Fitting a nanobody to a charged sheet on a DUF4279 protein

Covering a charged surface strips water from its side chains, a cost that a binder must repay with complementary charges and close packing. A site on the DUF4279 domain-containing protein from Cystobacterineae posed this problem: its strands mixed acids and arginines with leucines and a tyrosine, beside an adjoining loop. All structures and binding effects here were computed, and only experiments could confirm them.

Target sequence: MTHFLNIDLELRGTTGVRELVQALEPSMLVLRVTDTEASLEHREQPQSVEEGLHWLVQVVENLPAEARRHWDACEARTMDVGIQADSQPLATLFPVSRDAMAALLRIGAELLFTVYAPITDRPTRFDGKGA

Starting nanobody: QVQLQESGGGLVQAGGSLRLSCAASGISISGLVLAWYRQTPGKQRERIAIIFRHGSTNYVDSVKGRFTISRDDAKNTMYLQMNSLIPEDTAVYYCNLQKTVGFTLTEFWGRGTQVTVSS

The predicted pose of the binder on its target:
């Protein structure tokens, strides 16, 4: 079934990325970090896109001033919503409220949806040679 | 600069096992989404296994319980353990990495390794 996976916080910056990640680490699972890039998830699994966005904004808004300056200095701050698509159901909704959108704007974050193609053995039809 | 090298393919009897490896260079696999695909002649390349950034996995039904995708970020290598192989598993197997930075998704592909399962 089509379902929400998690939200990955994707960061890119020129300076202060490692310091920012250290400040995020008490609340976040660090998946990748370099001098200029990082990927993190909240340590808890959110039950919805809306909940996950609010939790991540709260983590950022609770940063100490030094770390918040590093956040603000990032060139890219992306909330990457992961979704596993499936053939069922016909439609699945992932609402993002006005309040969540306002929260993202307060911290200068952008929203991205990554939708993974269905994983299935069966070709839906034969249409010639493969891709 | 980025290169993915599959290894561990070959000829194996039905019921046998193989372990495929995908060694990455020029990119760290840590925090990336990784997948194995396979392709038989005349058919579309299909994704058979995926491992997400946080380590959860998903498989096509035909390989569930027989194949296991895993990652060793310290060795910068992804694996596919293939057990209870059947002739229908005969294919070229490809590793795939996906990296997202900002709004850009970049994919990287290996060259493929042949797996042949004889009856």

Residues were numbered sequentially along each chain, without an antibody scheme. At the start, the binder's Arg53 faced target Asp8, Glu10 and Asp80, while its Val33, Ile50 and Phe52 gathered around target Tyr116. Its framework met the target loop from Ala117 to Asp121. Each mutant was made from the best design so far and compared with it.

The first mutant combined p.Ser30Phe in CDR1 with p.Arg53Ser in CDR2 and was expected to hurt binding. Ser30 had hydrogen-bonded to the backbone of target Leu31, and Arg53 had formed salt bridges with the acidic cluster. The mutant could not be placed reliably. Losing the positive charge was a plausible cause, but the edits could not be separated.

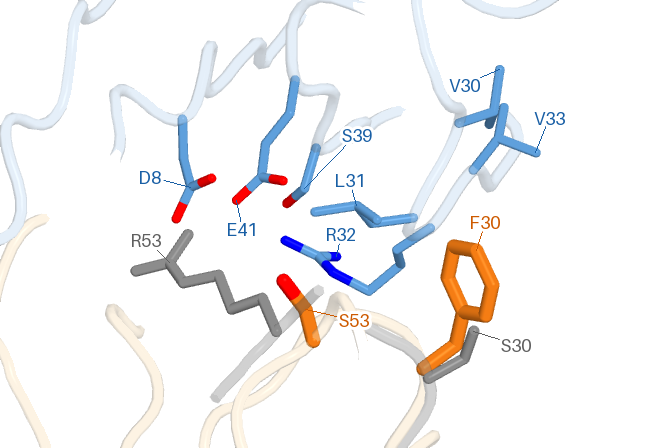
Edits p.Ser30Phe and p.Arg53Ser overlaid on the earlier pose near target Asp8, Leu31 and Arg32, with old side chains gray, new ones orange and target residues blue. Each close-up shows one of several predicted models, with close polar atoms joined by dashes; the text counts only contacts that most of the models share.

Together, p.Asn58Tyr in CDR2 and p.Val101Leu in CDR3 were expected to hurt greatly. Asn58 had grazed target Gln84 and Ile119, and Val101 had rested against target Arg12. Both replacements were larger, but without a dependable model of the complex, crowding remained a guess.

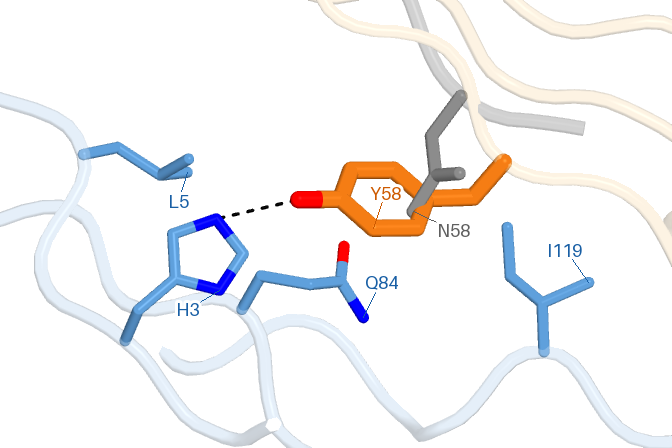
Edit p.Asn58Tyr near target Gln84 and Ile119.

The CDR3 pair p.Val101Ile and p.Phe103Tyr was also expected to hurt severely. Val101 had contacted target Arg12, and Phe103 had lain against target Glu110 and Leu112. Only a methylene and a hydroxyl were added, yet no convincing arrangement emerged, suggesting little tolerance at one or both positions.

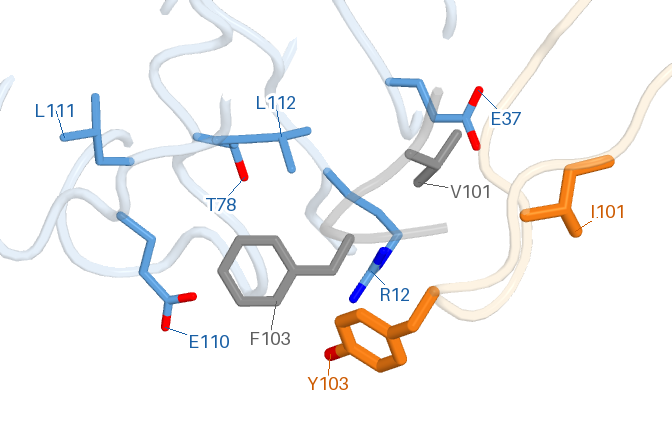
Edits p.Val101Ile and p.Phe103Tyr overlaid on the earlier pose near target Arg12, Glu110 and Leu112.

On its own, p.Ser30Ile was expected to hurt badly. Isoleucine had no hydroxyl to offer the backbone of target Leu31, and the binder's placement became uncertain. Either the missing hydrogen bond or the branched bulk could have been responsible.

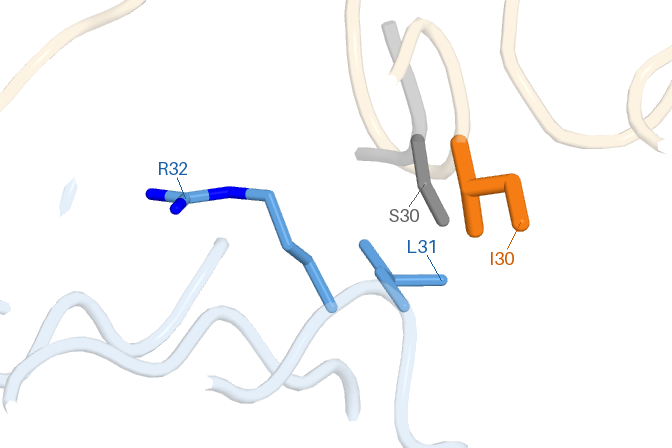
Edit p.Ser30Ile beside target Leu31 and Arg32.

Combining p.Lys99Pro with p.Gly102Asp in CDR3 was expected to do great harm. Lys99 had paired with target Glu37 despite lying near the like-charged target Arg32, and Gly102 had brushed target Arg12, Thr78 and Leu112. No reliable complex resulted. Adding proline and removing glycine both restricted the backbone, possibly distorting the loop.

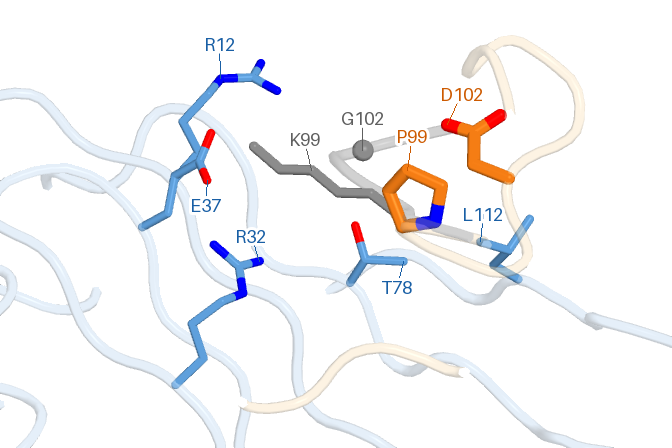
Edits p.Lys99Pro and p.Gly102Asp overlaid on the earlier pose near target Arg12, Arg32 and Glu37.

The edit p.Arg53Lys was expected to help, and it was carried forward. Lysine kept the salt bridges to target Asp8 and Glu10, although this model lacked arginine's contacts with target Asp80 and Leu31. The contacts alone did not explain the gain; perhaps the compact ammonium group sat more comfortably among the acids.

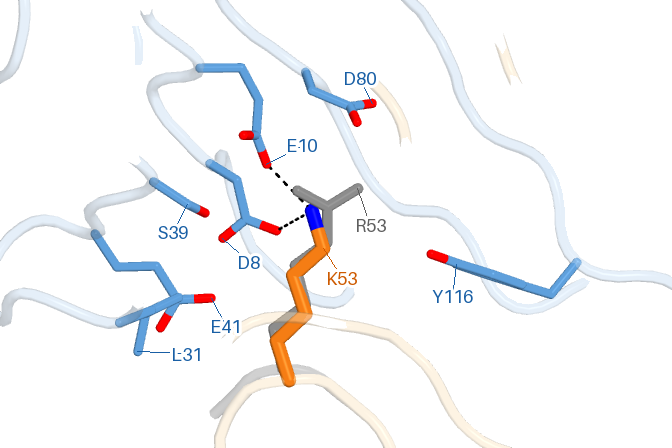
Edit p.Arg53Lys among target Asp8, Glu10 and Asp80.

A mutant bearing p.Lys53Ile and p.Lys99Thr was expected to hurt sharply. It removed the charges that had paired with target Asp8, Glu10 and Glu37, and its position on the target was unresolved. Covering acids without a countercharge was probably costly, though neither edit was isolated.

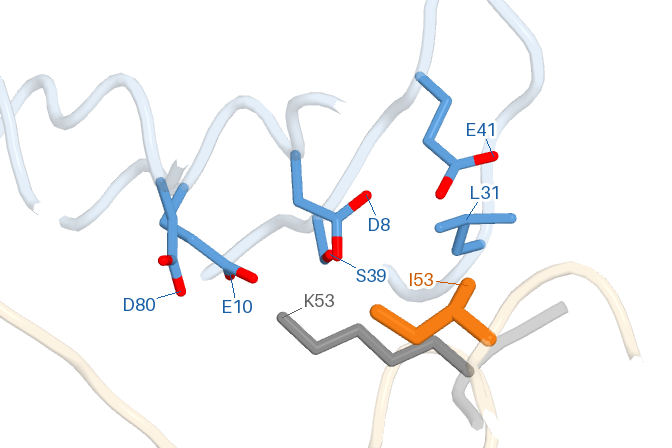
Edit p.Lys53Ile near target Asp8, Glu10 and Asp80.

With p.Ser30Tyr, the expected harm was again large. The small serine that had bonded to target Leu31 gave way to a ring, and no trustworthy complex was found. Phenylalanine, isoleucine and tyrosine had now all appeared here in poorer designs, suggesting limited room.

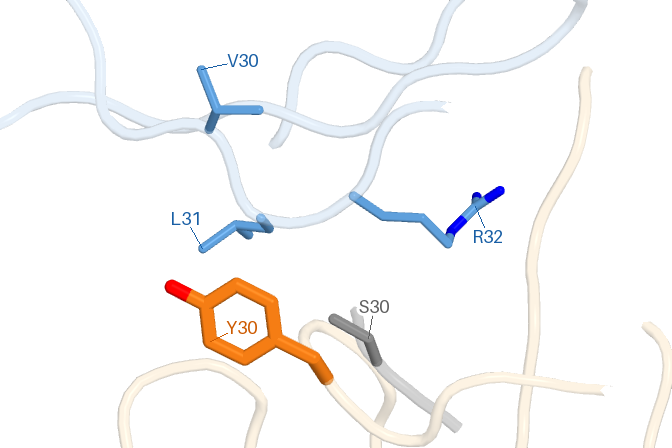
Edit p.Ser30Tyr beside target Val30, Leu31 and Arg32.

Pairing p.Leu32Val in CDR1 with p.Asn58Asp was expected to make little difference, and neither was kept. Valine skimmed target Arg32 as leucine had, and aspartate leaned on target Ile119 as asparagine did in the best design so far.

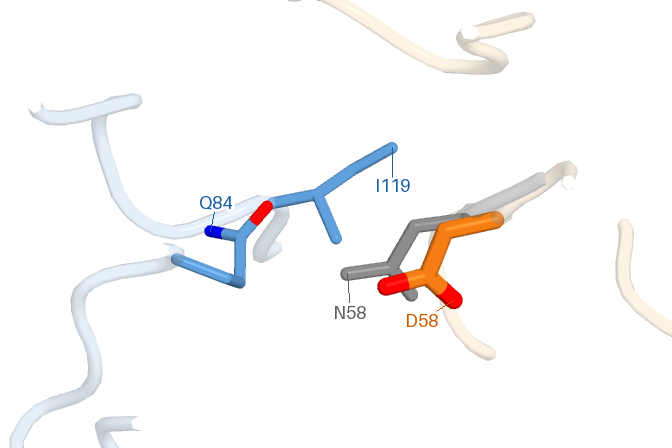
Edit p.Asn58Asp near target Gln84 and Ile119.

The edit p.Lys99Tyr was expected neither to help nor to hurt, so lysine stayed. Tyrosine made no lasting contact, giving up both the attraction to target Glu37 and the repulsion from target Arg32, while binder Ser28 gained a backbone hydrogen bond to that arginine. These effects may have cancelled. The salt bridge from Lys99 thus seemed dispensable, and an unlikely sole cause of the earlier losses.

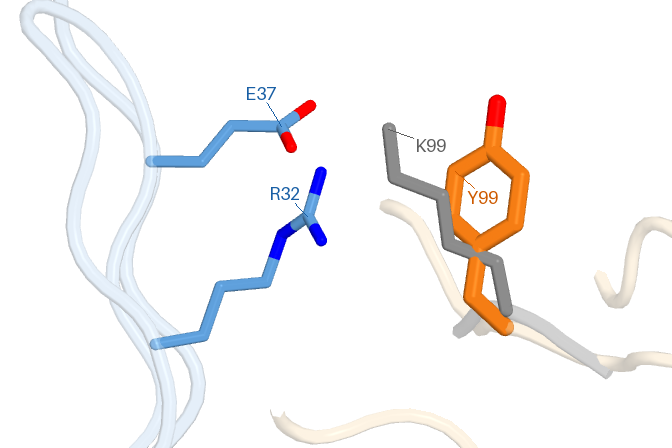
Edit p.Lys99Tyr near target Arg32 and Glu37.

In CDR1, p.Gly31Glu was expected to hurt greatly. Gly31 had bonded backbone to backbone with target Leu31, and the mutant had no credible placement. So close an approach probably left no space for a long, charged side chain.

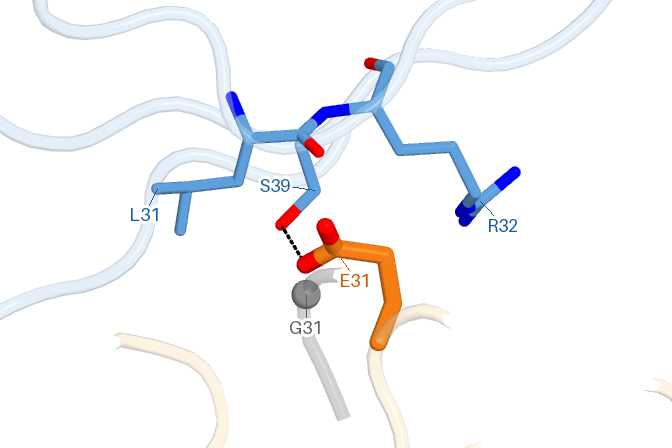
Edit p.Gly31Glu near target Leu31, Arg32 and Ser39.

The combination of p.Leu32Arg and p.Gly102Asp was expected to help, and it became the best design so far. Marginal contacts turned into salt bridges, from binder Arg32 to target Glu37 and from binder Asp102 to target Arg12. The new arginine also lay against the target's own Arg32, despite their like charges. Meanwhile, binder Lys99 left target Glu37 and Arg32, and binder Val101 left target Arg12. Better charge pairing was the likely benefit, with each edit's share unknown. Asp102 had earlier accompanied Pro99, so the proline now looked the likelier source of that loss.

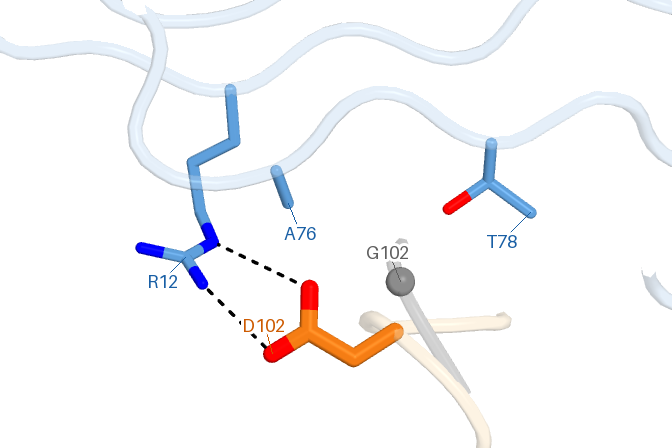
Edit p.Gly102Asp near target Arg12, Ala76 and Thr78.

Next, p.Arg32Gln with p.Thr100Tyr in CDR3 was expected to hurt severely. Neutral glutamine could not keep the salt bridge to target Glu37, and tyrosine added bulk where Thr100 had just reached target Leu112. The complex was too uncertain to show which mattered.

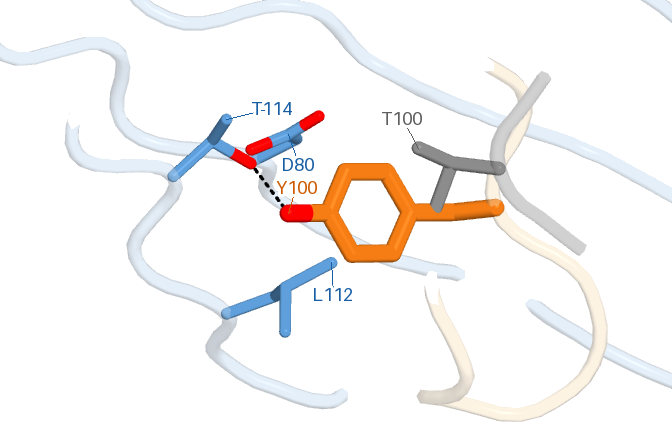
Edit p.Thr100Tyr near target Asp80, Leu112 and Thr114.

The mutant with p.Ser30Ala and, in CDR2, p.Tyr59Met was expected to help, and both edits were retained. By this stage Ser30 lay against target Arg32 and made a backbone hydrogen bond to it; alanine kept the bond without the packing. Methionine, like tyrosine, scarcely met target Ile119, while binder Ile50 regained a contact with target Tyr116 that had lapsed. Neither edit could be credited alone, but the result fitted a preference for small size, rather than a hydroxyl, at position 30.

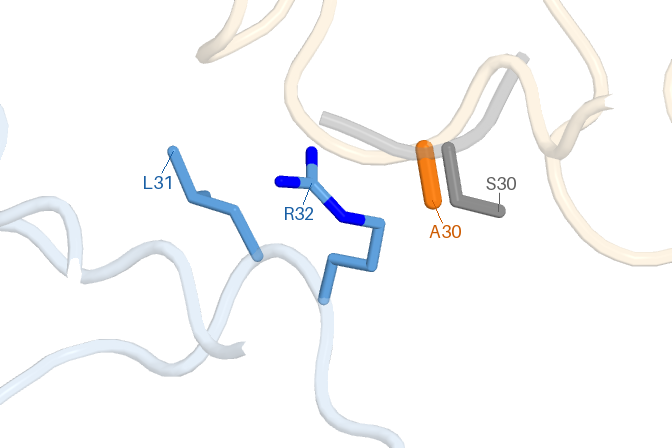
Edit p.Ser30Ala beside target Leu31 and Arg32.

Reversing a charge through p.Arg32Glu was expected to hurt. Glutamate formed a salt bridge with target Arg32, but the packing against that residue and the bridge to target Glu37 disappeared, and binder Lys99 again approached the target arginine. The new ion pair apparently did not repay those costs.

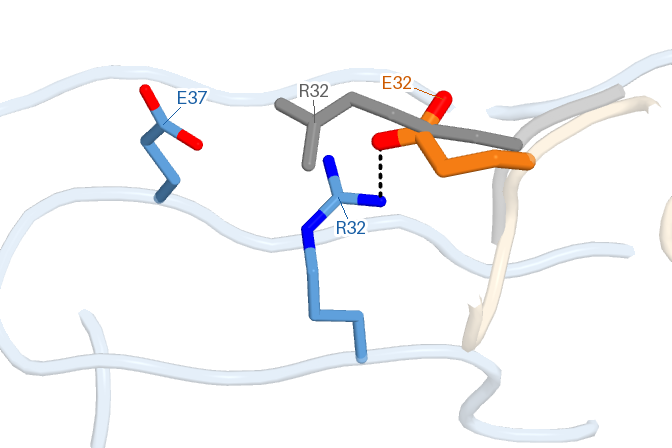
Binder edit p.Arg32Glu near target Arg32 and Glu37.

In CDR2, p.Phe52Ile was expected to weaken binding. Isoleucine still touched target Leu5 and Tyr116, but binder Ile50 lost its hold on the tyrosine. The flat ring may have organized this hydrophobic cluster better than a branched chain could.

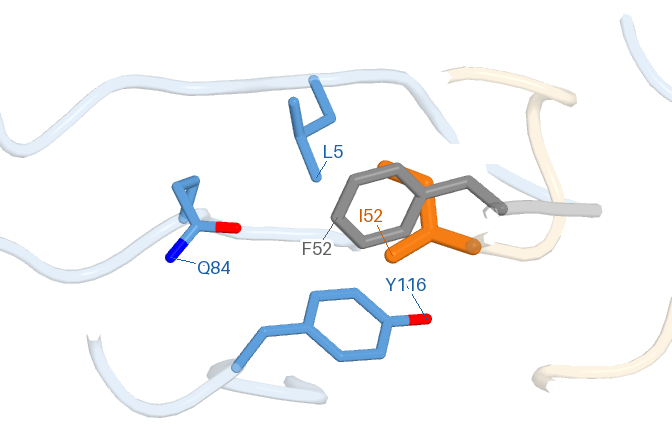
Edit p.Phe52Ile near target Leu5, Gln84 and Tyr116.

The CDR1 edit p.Val33Gly was likewise expected to hurt. Valine had pressed against target Tyr116, whereas glycine made no stable contact. New packing between binder Arg47 and target Ala117 seemed insufficient to compensate.

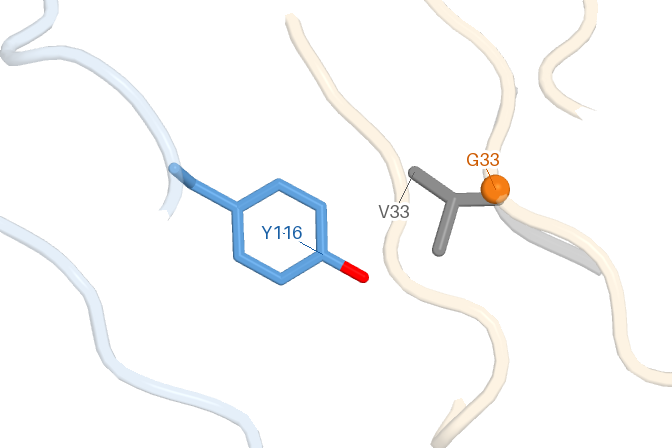
Edit p.Val33Gly beside target Tyr116.

From p.Met59Gln, no appreciable change was expected, and methionine remained. Both side chains only grazed target Ile119, consistent with a peripheral position indifferent to polarity.

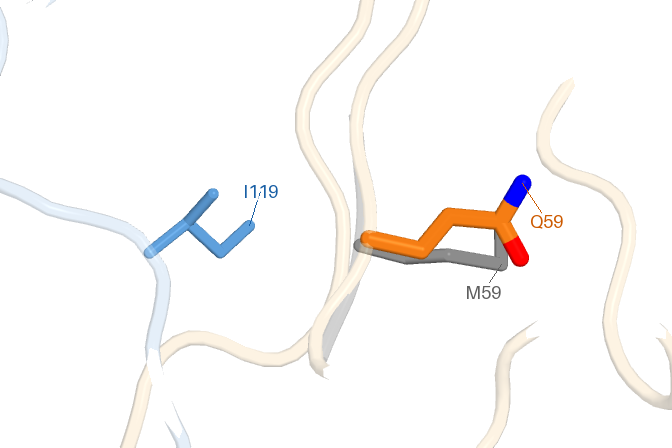
Edit p.Met59Gln near target Ile119.

The best design overall carried p.Ser30Ala, p.Leu32Arg, p.Arg53Lys, p.Tyr59Met and p.Gly102Asp. It was predicted to bind far better than the starting nanobody, through a confidently modelled interface.

Final sequence: QVQLQESGGGLVQAGGSLRLSCAASGISIAGRVLAWYRQTPGKQRERIAIIFKHGSTNMVDSVKGRFTISRDDAKNTMYLQMNSLIPEDTAVYYCNLQKTVDFTLTEFWGRGTQVTVSS

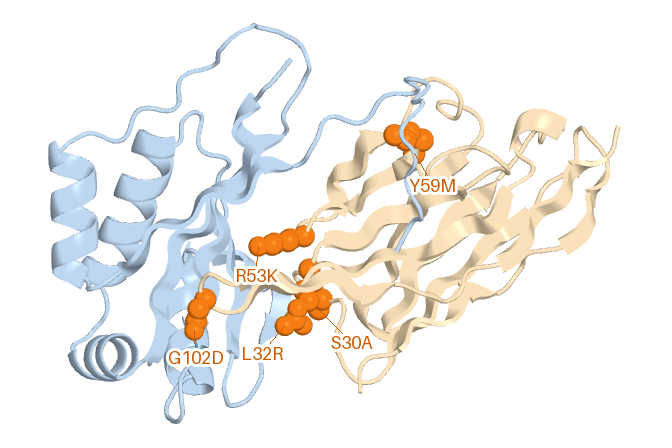
The whole final complex, with the target pale blue, the binder pale orange and side chains differing from the start as orange spheres.

The predictions favored matched charges around a hydrophobic core. On the binder, Lys53 met target Asp8, Glu10 and, in the final model, Asp80; Arg32 met target Glu37; and Asp102 met target Arg12. Nonpolar Val33 and Ile50 and aromatic Phe52 covered target Tyr116, while Phe103 lay on target Glu110 and Leu112. Binder His54 bonded to target Glu41, and framework Arg47, Val60 and Ser62 held the target loop, although none of these was varied.

The predictions also favored a small residue at binder position 30 and glycine at 31, while allowing some latitude at 58, 59 and 99. They argued against bulk at 30 or 31, an acid at 32, and trimming Val33 or Phe52. Less directly, since those edits came in pairs, they discouraged removing the positive charge at 32 or 53, placing proline at 99, and enlarging CDR3 residues 100, 101 or 103.